Side-chain recognition at the middle component of a Pseudomonas ABC system

The surface covered by the binder combines helices, short strands and loops, with nonpolar side chains lying among charged ones. It belongs to the middle component of a three-component ABC system from Pseudomonas, possibly a single domain of that protein. An 84-residue minibinder meets it with two helices.

Target sequence: MTTGAADHIYTLHRTPFAMAPLLHAFHDEAEAKENGILLSYLILPLLLYPPMQKFLKGANKRSTLRTMCDDHRRLIGLDVRVQEFKPLTNSALQILVTEKRVALGEGMTLTSIGLIHEKSARADLLKMSKKLAAIFADIEVVSIYRTLGLKSL

Starting binder: MKAKELLKEVKEIKKLVKEWSQYLWEKTKKQAESSNLSTPEKAAYLLVNAPEIFRTRLKIMNILEDIEDEIILEEEEEEEEEEE

Computed backbone of the complex, before any changes:
């Protein structure tokens, strides 16, 4: 286990309390869709990866899932990161459901039903989370996973 | 059997897989609701089960998409041969 000042700084920023608003902002921007809860597991591995952050900061109306995936360097190790972030994502989702900020619904939908607690999250990450939701709009969750090269969760 | 008919059958199977996975989710929700679990425990139970249901759906959908791609490729090859 590596311990140092840089590691502690990253750990403090990656608490479930700080991550929950990022997931909430994603689902608040997205319309509820079938299997939508499963997109939650993609949010942190994508948002907290610097090559993807560079893309999302510059993203606009012409940015699509296809253009996001054109640079394979953005997707290196994504399957590993999805697994590594699962516990943090689960904790953040549990906070959101328990505090009645999101609701689990029919078809594995996740619907935003409360206000986003923006004070606990970085503003730039909140903006990038909303951009990610827009990039995934109108695409089935299975297709998103396939396009990202993810054959399992 | 023609490519169009095969693609229609694959689409019907995809529909059934979607319906079956949705059925499993509703069953899982009913199990959580019938339990004495607290709200946080119910959320944890559901969040553990959602990825498992989806993993199976994703595997099957990958297979069906590969089959569709092969049917389309074979149809394109047949059309090219007929143009001669």
């Amino acid at each position: 286990m590596t311990t140092g000042a840089a590691d502690h700084i990253y750990t403090l920023h990656r608490t479930p309390f700080a991550m929950a608003p990022l997931l909430h902002a994603f689902h608040d921007e997205a319309e509820a869709k079938e299997n939508g809860i499963l997109l939650s597991y993609l949010i942190l591995p994508l948002l907290l990866y610097p090559p993807m952050q560079k893309f999302l900061k510059g993203a606009n109306k012409r940015s699509t899932l296809r253009t996001m995936c054109d640079d394979h360097r953005r997707l290196i190790g994504l399957d590993v990161r999805v697994q590594e972030f699962k516990p943090l994502t689960n904790s953040a989702l549990q906070i959101l459901v328990t505090e009645k900020r999101v609701a689990l619904g029919e078809g594995m939908t996740l619907t935003s039903i409360g206000l986003i607690h923006e004070k606990s999250a970085r503003a730039d990450l909140l903006k990038m989370s909303k951009k990610l939701a827009a990039i995934f709009a109108d695409i089935e969750v299975v297709s998103i996973y396939r396009t990202l090269g993810l054959k399992s969760l | 059997m023609k490519a169009k008919e095969l693609l229609k059958e694959v689409k019907e199977i995809k529909k059934l897989v979607k319906e079956w996975s949705q059925y499993l989710w509703e069953k899982t929700k009913k199990q959580a609701e019938s339990s004495n679990l607290s709200t946080p425990e119910k959320a944890a139970y559901l969040l553990v089960n959602a990825p498992e249901i989806f993993r199976t759906r994703l595997k099957i959908m990958n297979i069906l998409e590969d089959i569709e791609d092969e049917i389309i490729l074979e149809e394109e090859e047949e059309e090219e041969e007929e143009e001669e």

Structures and outcomes alike are computational: a prediction of the interface, not an assay, decides each verdict. Every variant is made from, and compared with, the parent, meaning the best design so far. All edits are in the binder.

1. Against the target, the R57M form is predicted to perform far worse than the parent. R57, on the binder's second helix, only grazes target E34, N35 and V142, yet methionine leaves the complex without a reliable pose. Such light contact does not explain the loss, though a positive charge near acidic E34 may matter.

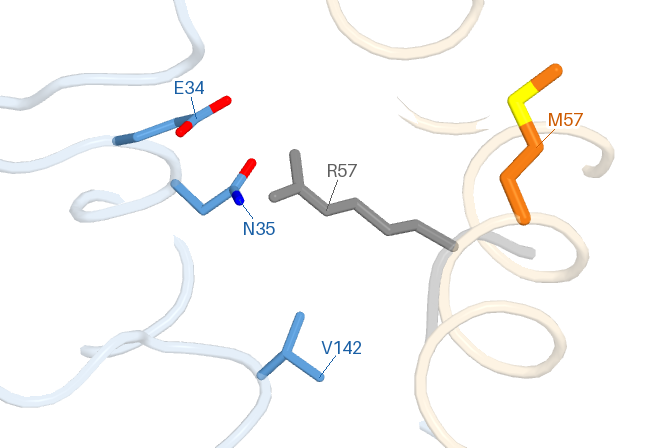
R57M laid onto the parent's pose near target E34, N35 and V142, with the old side chain gray, the new one orange and target residues blue. Each close-up shows one of several predicted models, with close polar atoms joined by dashes; the text counts only contacts that most of the models share.

2. It would seem that W25Y leaves predicted affinity lower. On the first helix, W25 hydrogen-bonds to the backbone of target G105 and rests against G107 and M108. The tyrosine variant cannot be placed with confidence. Its smaller ring probably cannot reproduce the indole's pairing of a broad face with a well-placed donor.

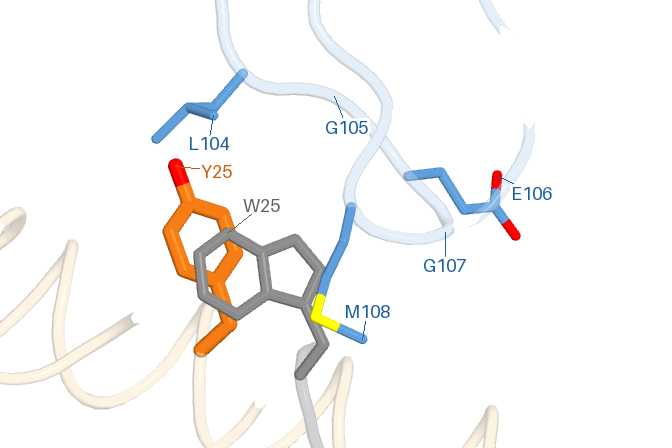
W25Y beside target residues L104 to M108.

3. For W25N+R55L+L58H, the computed result is a large loss in binding relative to the parent. The edits remove the W25 indole, the arginine that hydrogen-bonds to the backbone of target L153, and the leucine lying against target V142, Y145, K151 and S152. No dependable pose emerges, and the blame cannot be divided among them.

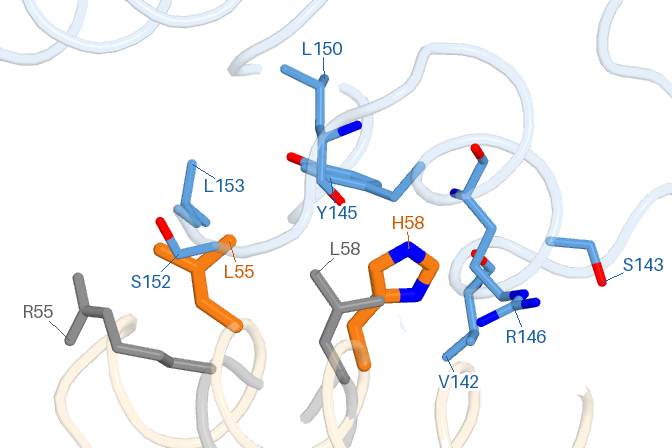
L58H and R55L laid onto the parent's pose near target V142, Y145, S152 and L153.

4. The F54R+R55Q+K59R variant is dropped, being predicted to bind far worse. On the second helix, F54 sits among target L38, V141, V142 and Y145, R55 reaches L153, and K59 just brushes K151. The variant has no settled placement. Putting a charge into the nonpolar site of F54 is a plausible cause, but that edit is not tested alone.

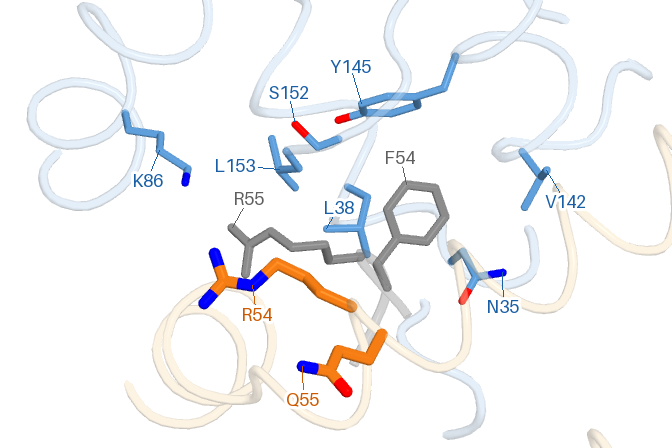
F54R and R55Q laid onto the parent's pose near target L38, K86, V142, Y145 and L153.

5. In terms of modelled binding, L58N makes the binder far inferior to the parent. Leucine covers target V142 and Y145 and adjoins the K151–S152 loop; with asparagine the pose becomes uncertain. Although similar in size, the amide needs hydrogen-bond partners and is probably a poor cover for this largely nonpolar patch.

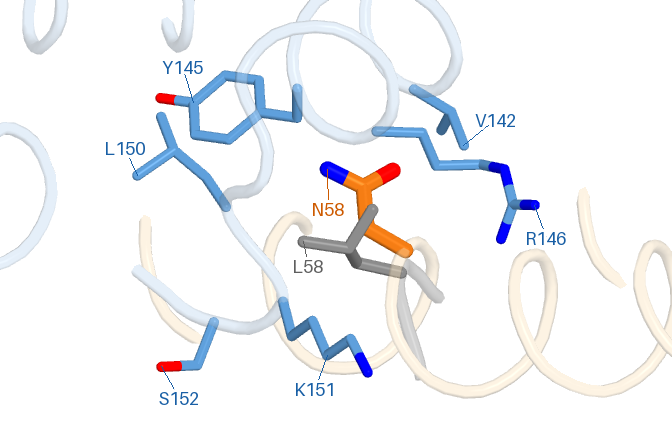
L58N laid onto the parent's pose near target V142, Y145, K151 and S152.

6. L58Y is a probable impairment in predicted binding, though milder than L58N. Again no trustworthy pose replaces the leucine's contacts. Tyrosine offers nonpolar surface, but its long, flat ring may not fit where a compact branched chain does.

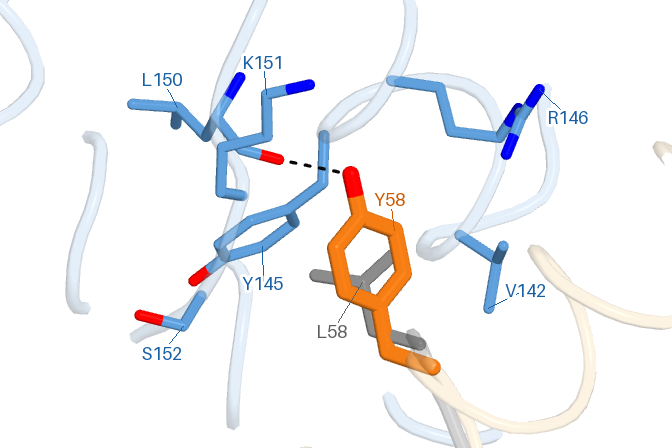
L58Y among target V142, Y145, R146 and K151.

7. Against the target, the L58K form is expected to perform far worse than the parent. It too yields no firm pose. Lysine would bring a positive charge to V142 and Y145, with target R146 and K151 nearby. The substitutions tried here suggest that both the shape and the nonpolar character of leucine matter, and L58 stays.

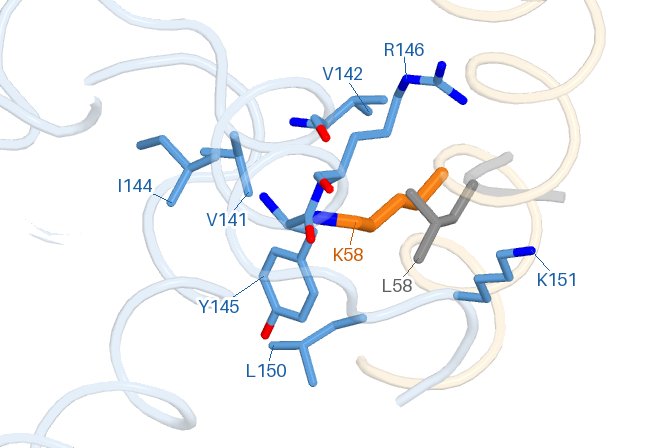
L58K laid onto the parent's pose near target V142, Y145, R146 and K151.

8. It would seem that A50F leaves computed affinity much lower. A50, on the second helix, makes only glancing contact with target I37, L38 and M108, which might suggest room to fill. With phenylalanine, however, the binder finds no convincing position, so the gap is probably too tight for a ring.

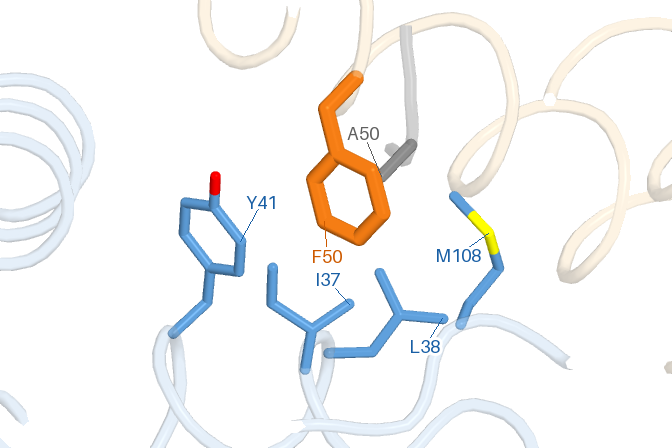
A50F facing target I37, L38, Y41 and M108.

9. For E65Y, the predicted result is a large gain in binding over the parent. Both glutamate and tyrosine lie against target R146, farther along the second helix, and the variant adds a salt bridge between binder R57 and target E140. An aromatic face can pair well with an arginine's guanidinium group, which may outweigh giving up the opposite charge. E65Y becomes the parent.

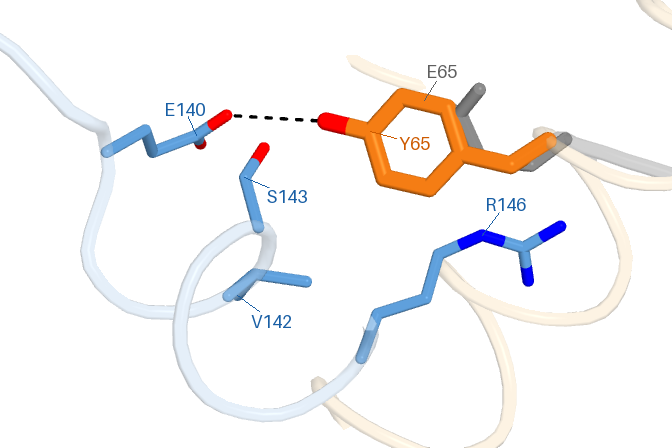
E65Y near target E140, V142, S143 and R146.

10. The A50L variant is set aside, with far weaker binding predicted. Leucine does press on target I37, Y41 and M108, but binder W25 loses its packing on target G107, and binder P51 its packing on Y41. As with phenylalanine, added bulk at position 50 appears to disturb the fit of the surrounding residues.

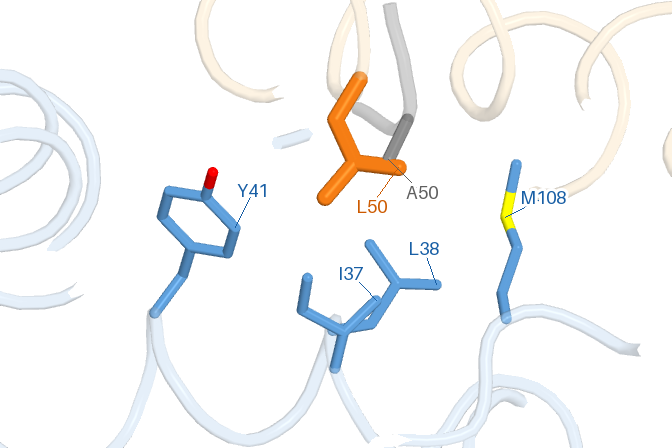
A50L facing target I37, L38, Y41 and M108.

11. In terms of predicted binding, K18N makes the binder inferior to the parent. K18, on the first helix, forms a salt bridge with target E140, whereas asparagine hydrogen-bonds to E34. Binder F54 gains contact with target L153 and binder Y65 a hydrogen bond to S143, while binder I53 comes away from M108. These additions apparently do not repay the losses, which include a positive charge near two target glutamates.

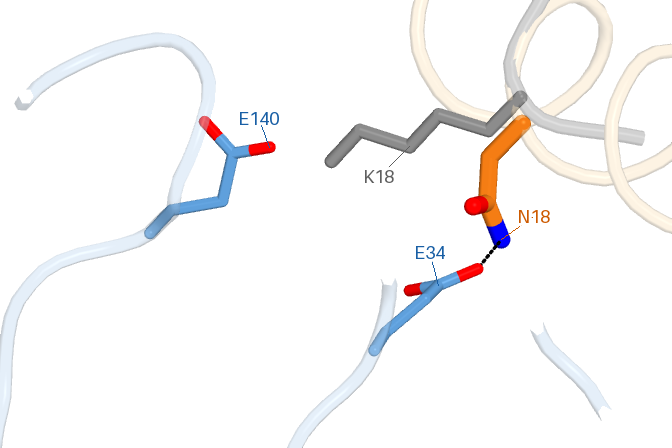
K18N near target E34 and E140.

12. F54L is a probable and severe impairment in modelled binding. In the parent, the ring touches target N35, L38, V141, V142 and Y145; with leucine, no credible pose remains. Being nonpolar is evidently not enough here, and the site seems to need the size and flatness of phenylalanine.

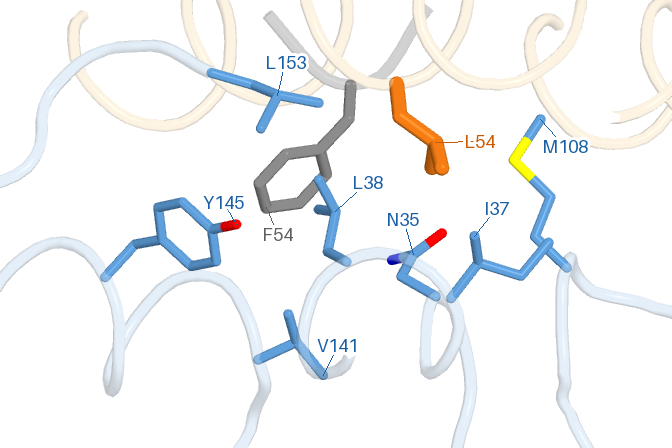
F54L among target N35, L38, V141 and Y145.

13. Against the target, the Y65L form is computed to perform worse than the parent. Leucine still lies against target R146, but the salt bridge from binder R57 to target E140 disappears. The comparison suggests that tyrosine offers R146 something an aliphatic chain cannot, plausibly its aromatic face.

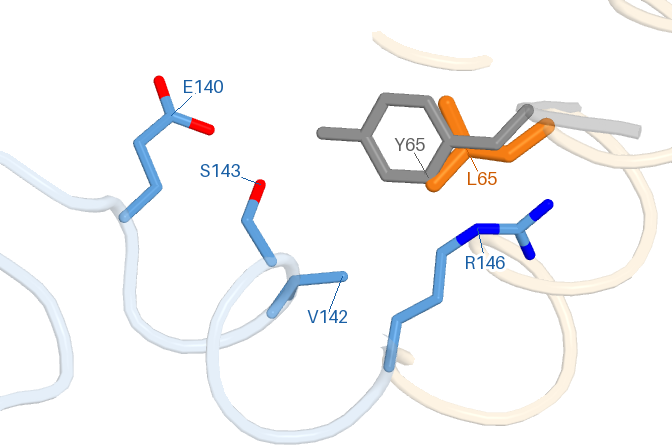
Y65L near target E140, V142, S143 and R146.

14. It would seem that R55N leaves predicted affinity higher. In this parent, R55 only skims target S152 and L153. The shorter asparagine nestles against L153 and hydrogen-bonds to its backbone, while removing a charge that lay near target K86 in the starting design. The R57–E140 bridge is lost, so the gain does not depend on it. R55N is carried forward.

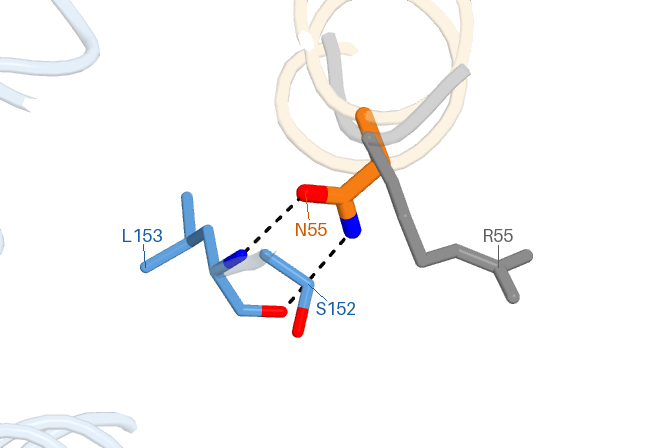
R55N beside target S152 and L153.

15. For K8A+K29R+P51I, the computed result is a gain in binding over the parent. Position 8 has no lasting target contact before or after. On the first helix, R29 settles against target G105 and E106, which lysine hardly reached. On the second, I51 keeps proline's contacts with target Y41 and L153 and extends to K86. Binder K18 loses its bridge to E140, and binder L47 its contact with Q94. Closer packing at 29 or 51 may explain the gain, but neither is isolated. All three edits pass into the parent.

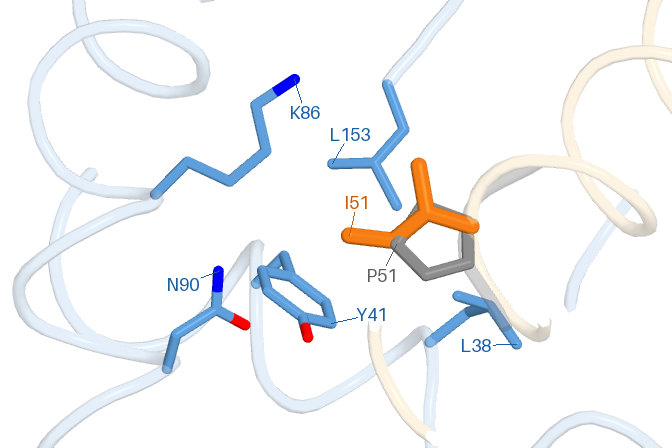
P51I near target Y41, K86, N90 and L153.

16. The Q22N variant brings neither gain nor loss in predicted binding. Both amides, on the first helix, hydrogen-bond to target E34, so the interaction seems to tolerate a shorter side chain. The parent keeps Q22.

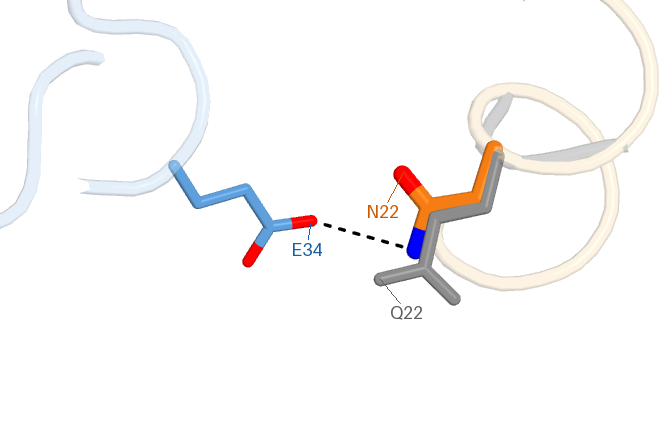
Q22N beside target E34.

17. In terms of expected binding, R29I+N55K+Y65D makes the binder inferior to the parent. I29 scarcely reaches target G105 and E106, and binder E26 also loses contact with E106. K55 still touches target L153 but lacks the backbone hydrogen bond. D65 forms a salt bridge with target R146, yet the combination falls short. A new ion pair does not guarantee a net gain, though the effect of each edit remains unknown.

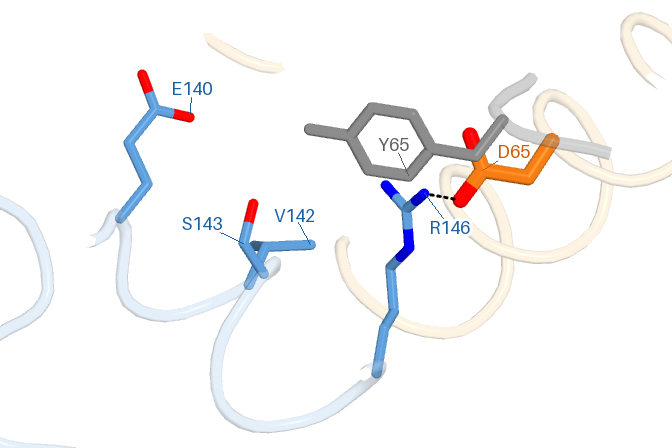
Y65D near target E140, V142, S143 and R146.

18. A43G+F54M+Y65I is a probable and severe impairment in predicted binding. Glycine all but gives up alanine's contact with target Q94 and V97. M54 keeps N35 and L38 but leaves V141, V142 and Y145 for I37 and M108, while I65 stays against R146. Elsewhere, binder L47 and K59 gain contacts, and W25 and R29 lose some. Removing both rings echoes the losses with F54L and Y65L, but no single edit can be held responsible.

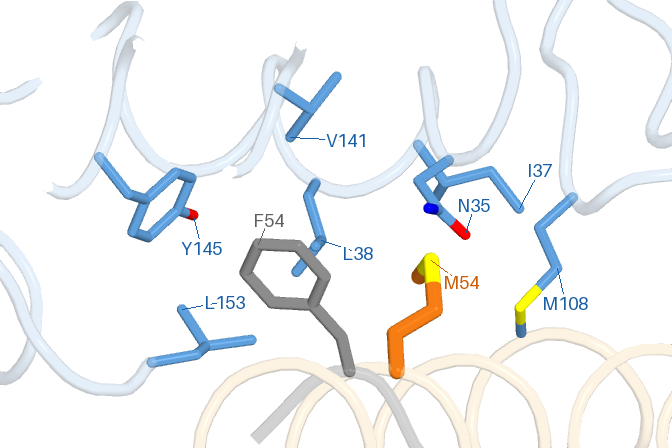
F54M among target N35, I37, L38, M108, V141 and Y145.

The best design overall is the variant from paragraph 15, carrying K8A+K29R+P51I+R55N+E65Y. It has a confidently modelled interface and is predicted to bind far better than the start.

Final binder: MKAKELLAEVKEIKKLVKEWSQYLWEKTRKQAESSNLSTPEKAAYLLVNAIEIFNTRLKIMNILYDIEDEIILEEEEEEEEEEE

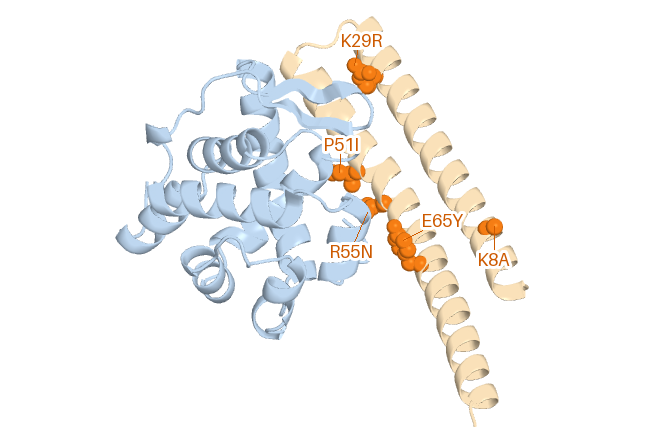
The final complex, with the target pale blue, the binder pale orange and side chains that differ from the start as orange spheres.

The predictions favor a closely fitted nonpolar core: phenylalanine at binder 54 against target L38, V141, V142 and Y145, leucine at 58 against V142 and Y145, and a small alanine at 50. Tryptophan is preferred at 25, where it covers the target's G105–M108 segment and bonds to its backbone.

Around that core, they favor tyrosine at 65 against target R146 and asparagine at 55 for the backbone of L153. Positive side chains are preferred at 18 and 57, both of which pair with target E34 in the final model, and either amide serves at 22. R29 and I51 are supported only as part of a combined change. Binder N62, D66 and D69 give R146 polar partners, but their importance is untested.

The changes to avoid, on these predictions, are bulk at 50, loss of the rings at 25, 54 or 65, polar, charged or larger replacements at 58, and removal of the charge at 18 or 57.